A tryptophan on a β-strand offered the largest aromatic surface at this site on a PAS domain-containing protein from Gammaproteobacteria, close to loops rich in charged residues. The binder was an antibody Fv, numbered here sequentially along each chain. All structures and effects on binding came from computational prediction, and none was measured.

Target: MLFGRKSRAVESAAKDEDLAWRLDAIGQNVATIRFTPDGQILSANPLFLAAVGYSADELVGKHHRIFCDEDYQASAAYVRFWKELASGTPQRGVFKRLRRDGTPVWLEATYFPVKNAEGAVVEVQKIAA

Starting Fv: VH: DVQLQESGPSLVKPSQTLSLTCSVTGDSLSSRKLSWIRKFPGNRLEYMGFVNYNGGTNYNPSLKSRISITRDTSKNQYYLDLNSVTTEDTATYYCANGSLDYWGQGTLVTVSA VL: DIVLTQSPATLSVTPGNSVSLSCRASQSIIKALHWYQQKSHESPRLLIKYADQLESGIPSRFSGSGSGTDFTLSINSVETEDFGMYFCQQDFDSHRTFGGGTKLEIK

Computed backbone of the complex, before any changes:
Amino acid sequence: MLFGRKSRAVESAAKDEDLAWRLDAIGQNVATIRFTPDGQILSANPLFLAAVGYSADELVGKHHRIFCDEDYQASAAYVRFWKELASGTPQRGVFKRLRRDGTPVWLEATYFPVKNAEGAVVEVQKIAA
Amino acid sequence: DVQLQESGPSLVKPSQTLSLTCSVTGDSLSSRKLSWIRKFPGNRLEYMGFVNYNGGTNYNPSLKSRISITRDTSKNQYYLDLNSVTTEDTATYYCANGSLDYWGQGTLVTVSA
Amino acid sequence: DIVLTQSPATLSVTPGNSVSLSCRASQSIIKALHWYQQKSHESPRLLIKYADQLESGIPSRFSGSGSGTDFTLSINSVETEDFGMYFCQQDFDSHRTFGGGTKLEIK
Repeated sequence: MLFGRKSRAVESAAKDEDLAWRLDAIGQNVATIRFTPDGQILSANPLFLAAVGYSADELVGKHHRIFCDEDYQASAAYVRFWKELASGTPQRGVFKRLRRDGTPVWLEATYFPVKNAEGAVVEVQKIAA
Repeated sequence: DVQLQESGPSLVKPSQTLSLTCSVTGDSLSSRKLSWIRKFPGNRLEYMGFVNYNGGTNYNPSLKSRISITRDTSKNQYYLDLNSVTTEDTATYYCANGSLDYWGQGTLVTVSA
Repeated sequence: DIVLTQSPATLSVTPGNSVSLSCRASQSIIKALHWYQQKSHESPRLLIKYADQLESGIPSRFSGSGSGTDFTLSINSVETEDFGMYFCQQDFDSHRTFGGGTKLEIK
């Protein structure tokens, strides 16, 4: 029983390390940012920060709308964008976003909901090129 | 309802600084961009630059050495300074919001000796 | 700089006829192309944003199309108040530029 417990613990730890290595490789090669289901920024990796010209401290606790033109953030389309994400519908396209200095950046990106075991959306992951 | 209005001198001598003010009423632009655009004789439009909500600026590369766009959020006013003007700077000058859907009336500035 | 080339420079039309105005970009700007009208002694008025989105309050006889490098403004059944200058403008990159304009005049 002790060797079986160590063996299962060693296999679980190895699987966890493999997942960590794969996630690290993705994070080093694509711009990523995470949100709450209603669009509050949870974290962003260095590639995303460089693309938008913000520091991490400036983003955490802010809403995704800071990356959007003012007329778009006030639009019904923007409300629907987050409503669909929160309900489990991915969003894909080429998006106009604003850097910190107000200049545009065009991001080919996918936003996809992250669901818990009960199927509820608990966050939104964005990957961008 | 946003209104923008340019004001300043209509005549400036060569080598002097052209200084204009944009006054904004009806809505606050303190959280928004403000742009300057000019229209030359012959109907050519040129985007000059903007000042962002945080005071940061972005300028047309051809003007970058001569232009300054600033703001006074307490007065809801925005300023254009263009240094070392020549007769080629004669134009109608407009201020506009960041999305360029609200424009001032424009003010003609002539650069002449 | 992204150069926008508008054609024709002048377009003469009898009211009631339809016209198309062309704007060509020197590189792909996706749909970051906007159309303005400027009548004599007036400020520019936004007509179409992002190639094909009609601005609120603009008559439905105006429409836009295109993406990438080739863009068109169409006016169905031109009315007398439509005569004036038309400009395209891009905001794809950090430096915005305008086209040279098309003058729409009565034939």

At the start, light-chain Ile30, Ala32 and Phe92 gathered around that tryptophan, target Trp106, while light-chain Asp91 formed a salt bridge with target Lys96. Heavy-chain Arg32 paired with target Glu70, and heavy-chain Lys33, Phe50 and Asn52 met the target from Arg100 to Thr103.

The first round combined heavy-chain K33R with light-chain A32G, and the variant was predicted to associate far more readily than the starting Fv. The lysine had reached only target Gly102. Arginine kept that backbone hydrogen bond, lay against Leu98 and formed salt bridges with Asp69 and Glu70, the latter previously paired with heavy-chain Arg32. Glycine gave up most of the alanine's contact with target Trp106. Arginine's long reach and broad charged tip seemed the likelier cause, though neither swap was tested alone. Both entered the working design.

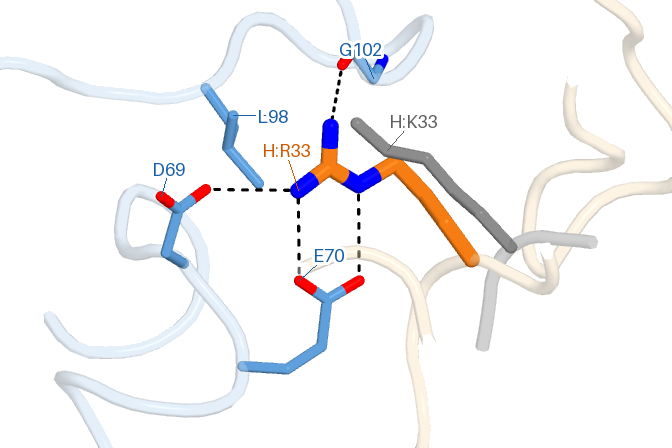
Heavy-chain K33R beside target Asp69, Glu70, Leu98 and Gly102, with the old side chain gray, the new one orange and target residues blue. In every panel, a dashed line is a polar contact in that particular model; a bond that most other predictions lack is treated as absent in the text.

Under heavy-chain R33Y and light-chain K49A, the modelled interaction was strongly disfavoured. The complex could not be placed reliably, leaving no new contacts to read. Both swaps removed a positive charge facing acidic target residues: the arginine at Asp69 and Glu70, and the framework lysine at Asp71. Losing those salt bridges plausibly explained the result, and the pair was dropped.

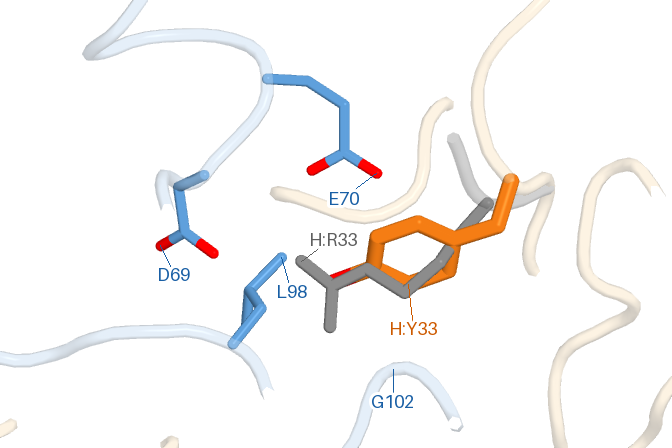
Heavy-chain R33Y, laid onto the earlier pose, with target Asp69, Glu70, Leu98 and Gly102.

With heavy-chain S99R and light-chain D93E, predicted affinity fell sharply, again without a dependable structure. The serine had nestled against target Asp71 and hydrogen-bonded to the acidic loop, whereas the aspartate had only grazed target Pro104. Despite its complementary charge, arginine may have been too long for so close a position. Neither swap was kept.

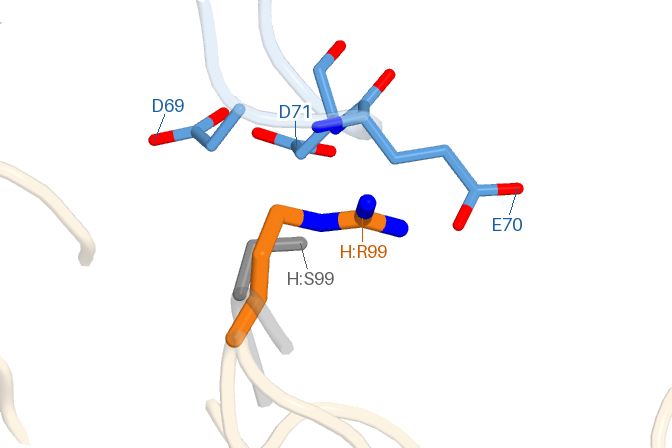
Heavy-chain S99R with target Asp69, Glu70 and Asp71.

Heavy-chain F50I and Y53S, together with light-chain Y50G, made the Fv a much poorer binder in the prediction. The heavy-chain replacements lost the phenylalanine's contact with target Gly102 and the tyrosine's faint touch on Tyr54 and Arg100. Light-chain Tyr50 had hydrogen-bonded to target Asp69 and rested against Lys96 and Trp106, of which glycine retained only a trace at Trp106. Removing three rings probably hollowed out the interface, and the working design stood.

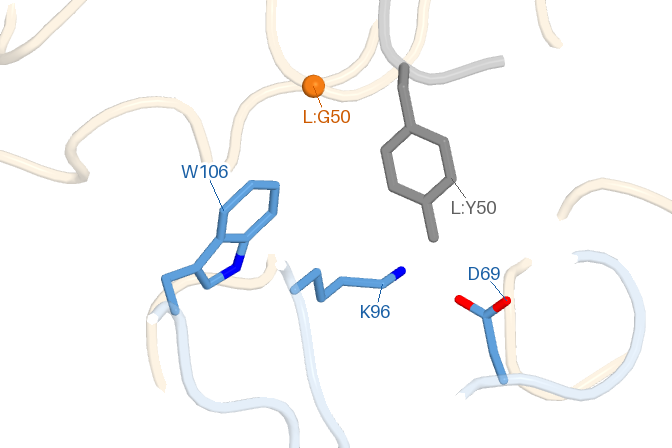
Light-chain Y50G with target Asp69, Lys96 and Trp106.

The sequence containing heavy-chain N54Y and G98N was computed to bind far more loosely and was set aside. Both positions had been marginal, and both gained hydrogen bonds, the tyrosine to the backbone of target Arg100 and the asparagine to target Asp69. However, heavy-chain Arg32 lost hold of target Ile66 and Leu98, and heavy-chain Arg33 no longer lay against Gly102. The new bonds may have come at the expense of the arginines' fit.

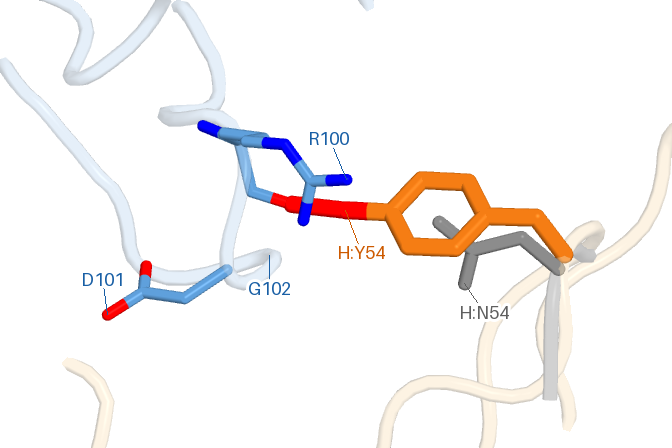
Heavy-chain N54Y near target Arg100, Asp101 and Gly102, with the old binder laid onto the new pose.

Heavy-chain N54K with light-chain S94H produced much looser predicted binding and no trustworthy arrangement of the complex. Lysine would have brought a positive charge toward target Arg100, which the asparagine had skimmed, and histidine would have put a ring where serine sat against target Thr103. Repulsion or crowding was possible, but unconfirmed. Both were discarded.

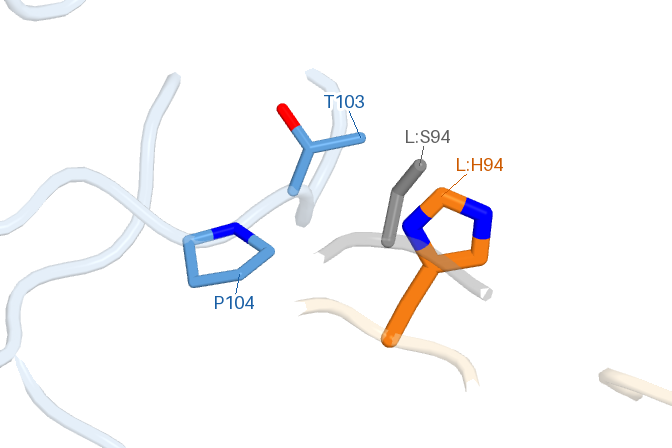
Light-chain S94H with target Thr103 and Pro104.

A variant carrying heavy-chain R32K and R33W and light-chain S94T was expected to associate far less readily than the working design, which was retained. Its position on the target was uncertain. Heavy-chain Arg32 had hydrogen-bonded to the backbone of target Ile66, Arg99 and Arg100, a network lysine would struggle to reproduce. Tryptophan could not replace the salt bridges of heavy-chain Arg33, and threonine added bulk beside target Thr103. Any of these could have contributed.

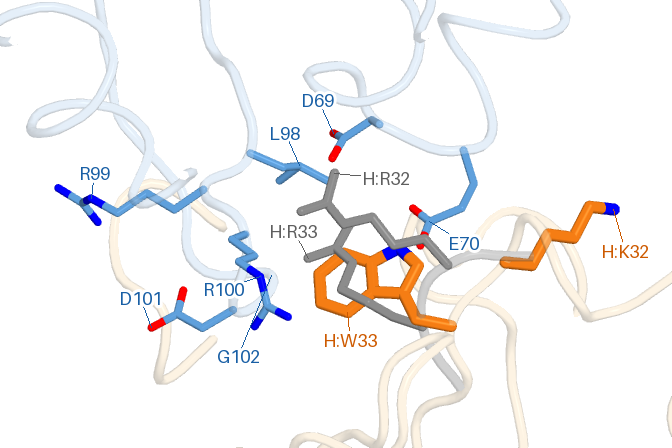
Heavy-chain R33W and R32K, laid onto the earlier pose, with target Asp69, Glu70 and Leu98 through Gly102.

Under light-chain K31I and G32A, the predicted interaction was disfavoured, so the pair went no further. Both new side chains settled against target Trp106, which their predecessors had only brushed, while heavy-chain Arg32 lost contact with target Leu98. The contacts did not clearly explain the decline, but covering more of the tryptophan brought no net benefit.

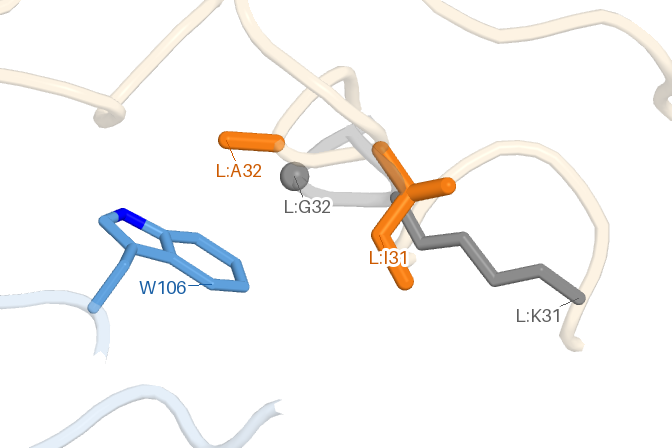
Light-chain G32A and K31I with target Trp106.

With heavy-chain Y53F and light-chain Y50W, computed affinity decreased. The phenylalanine stayed peripheral, near target Arg100. Tryptophan preserved the contacts with target Lys96 and Trp106 but lost the tyrosine's hydrogen bond to Asp69. That hydroxyl may have mattered more than a larger ring, even though light-chain Asp91 gained a hydrogen bond to Lys96. Both tyrosines were kept.

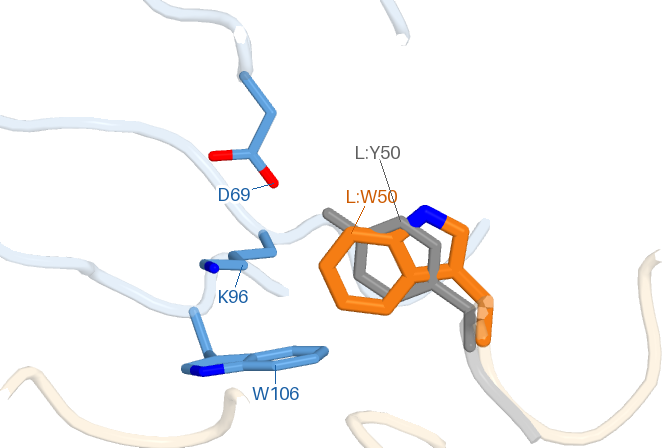
Light-chain Y50W with target Asp69, Lys96 and Trp106.

Heavy-chain G56I, S99T and D101I made the Fv a better predicted binder. Ile56 reached target Asp101, where glycine had made no lasting contact. Thr99 traded the serine's hydrogen bonds for a close fit along target Asp69, Glu70 and Asp71. Ile101 lay against target Asp71, replacing an aspartate that had held a like charge nearby. Relieved repulsion and fuller packing probably outweighed the loss of the salt bridge between heavy-chain Arg33 and target Asp69. All three joined the working design, their separate contributions unknown.

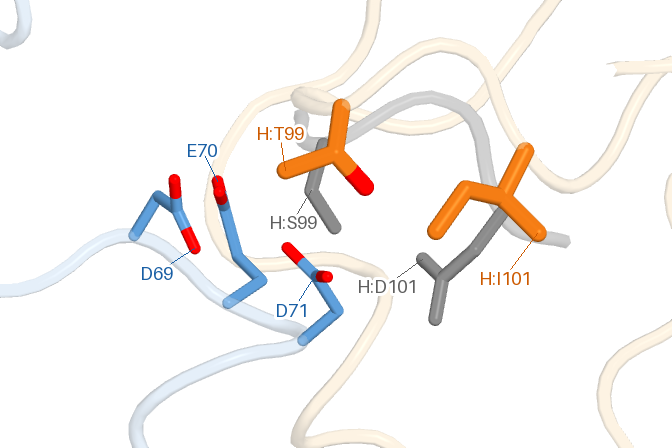
Heavy-chain S99T and D101I with target Asp69, Glu70 and Asp71.

The sequence containing heavy-chain N54F and light-chain G32A was modelled to bind about as tightly as the working design. Phenylalanine exchanged the asparagine's hydrogen bond to the backbone of target Arg100 for contact with Arg100 and Tyr54, and alanine again met target Trp106. Either the changes mattered little or they cancelled, and they were not adopted.

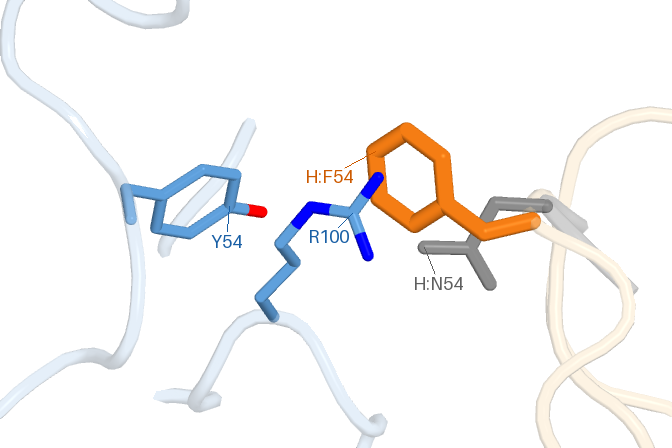
Heavy-chain N54F with target Tyr54 and Arg100.

Heavy-chain N54F and light-chain G32A, now joined by light-chain Q53E, produced roughly equivalent predicted binding. The first two repeated their contacts, and heavy-chain Arg33 regained its salt bridge with target Asp69. Neither glutamine nor glutamate engaged the target steadily, so comparison with the previous round suggested that light-chain position 53 mattered little. The working design remained unchanged.

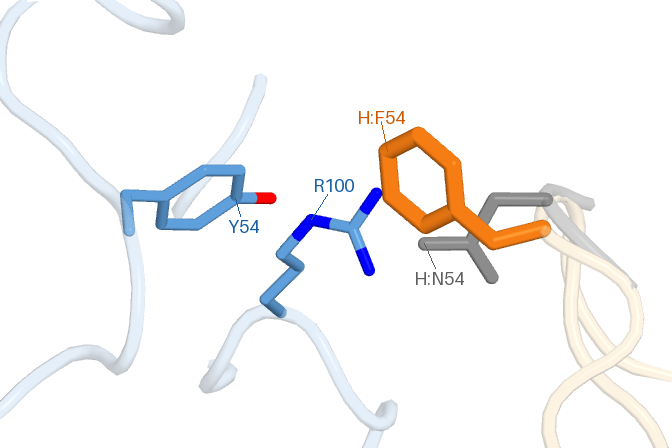
Heavy-chain N54F, in the variant with light-chain Q53E, beside target Tyr54 and Arg100.

The variant with heavy-chain Y53Q and N54F was predicted to associate more readily, and both swaps were carried forward. Phenylalanine again replaced a hydrogen bond with contact against target Arg100, whose long, flat-tipped side chain can suit an aromatic ring. Glutamine gave up the tyrosine's slight contact with target Tyr54 and found no other. Removing the neighbouring ring may have helped the phenylalanine settle, or light-chain G32A may have masked its benefit earlier. The contacts did not distinguish these readings.

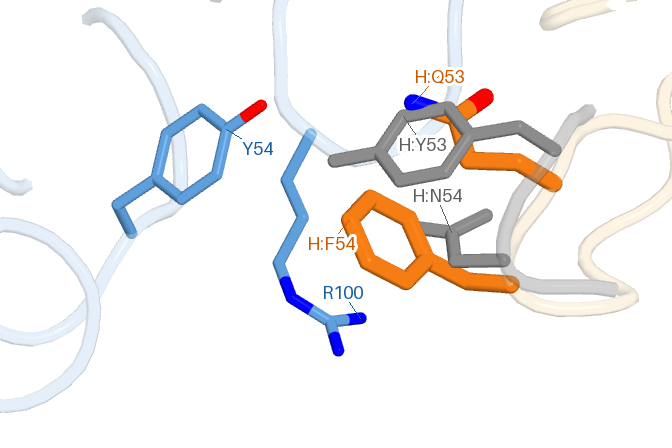
Heavy-chain N54F and Y53Q with target Tyr54 and Arg100.

Under heavy-chain I101N and light-chain D91S, the computed interaction was heavily disfavoured. Asparagine kept little of the isoleucine's contact with target Asp71, and serine lost the salt bridge to target Lys96, only skimming Thr103 and Pro104. The Fv shifted, with heavy-chain Phe54 meeting target Lys62 and Ile66 and heavy-chain Arg33 losing its contact with Leu98 and its bond to Gly102. The original residues may have helped fix the orientation, and both stayed.

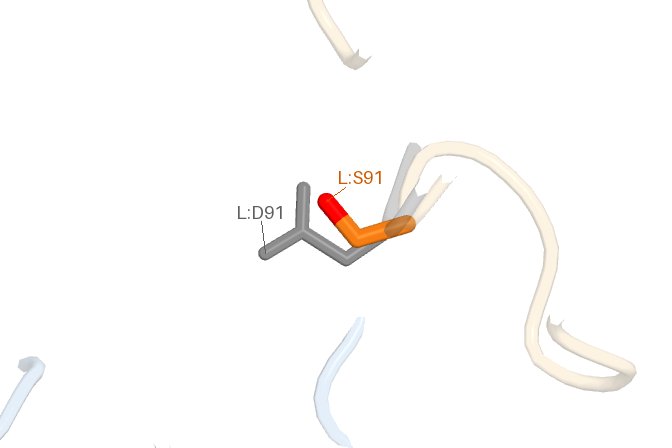
Light-chain D91S, with the old binder laid onto the new pose and no target residue close enough to draw.

With heavy-chain F50I and G98D, predicted affinity dropped, and neither swap was taken up. Isoleucine did not maintain the phenylalanine's contacts with target Asp101 and Gly102. Aspartate brought a negative charge near target Asp69, where glycine had merely grazed Glu70, and both heavy-chain arginines lost interactions with the acidic loop. As with asparagine earlier, a side chain at heavy-chain position 98 may have unsettled them.

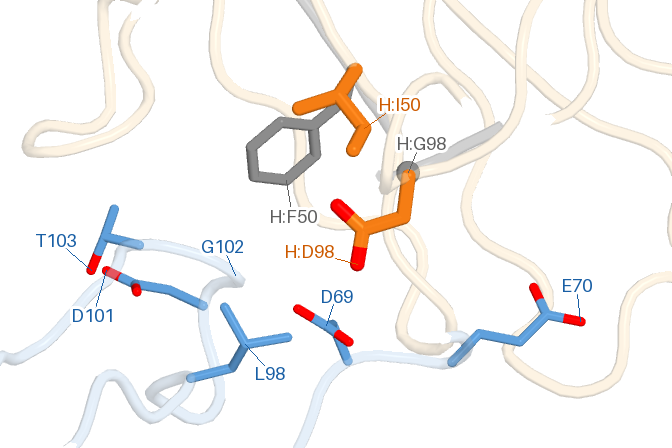
Heavy-chain F50I and G98D with target Asp69, Glu70, Leu98, Asp101, Gly102 and Thr103.

The best design overall carried heavy-chain K33R, Y53Q, N54F, G56I, S99T and D101I with light-chain A32G. It was predicted to bind far better than the starting Fv, with a confidently modelled interface.

Final Fv: VH: DVQLQESGPSLVKPSQTLSLTCSVTGDSLSSRRLSWIRKFPGNRLEYMGFVNQFGITNYNPSLKSRISITRDTSKNQYYLDLNSVTTEDTATYYCANGTLIYWGQGTLVTVSA VL: DIVLTQSPATLSVTPGNSVSLSCRASQSIIKGLHWYQQKSHESPRLLIKYADQLESGIPSRFSGSGSGTDFTLSINSVETEDFGMYFCQQDFDSHRTFGGGTKLEIK

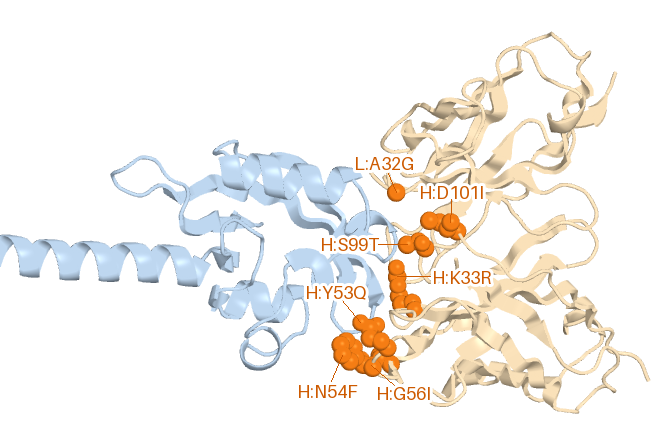
The whole final complex, with the target pale blue, the binder pale orange and side chains that differ from the start as orange spheres.

For the target's acidic stretch from Asp69 to Asp71, the predictions favoured arginines at heavy-chain 32 and 33, lysine at light-chain 49, and uncharged, close-fitting threonine and isoleucine at heavy-chain 99 and 101. At target Lys96 and Trp106, they favoured light-chain Asp91 for its charge and Tyr50 for its ring and hydroxyl, with light-chain Ile30 and Phe92, never varied, covering the tryptophan. Along target Arg100 to Thr103, they favoured nonpolar heavy-chain Phe50, Ile56 and Phe54, the last alongside Gln53, and a small serine at light-chain 94. Since swaps came in groups, the cautions were also inferences: avoid aromatics at heavy-chain 33, side chains at heavy-chain 98, bulk at heavy-chain 99, added negative charge near the acidic stretch, and new contacts that displace the arginines.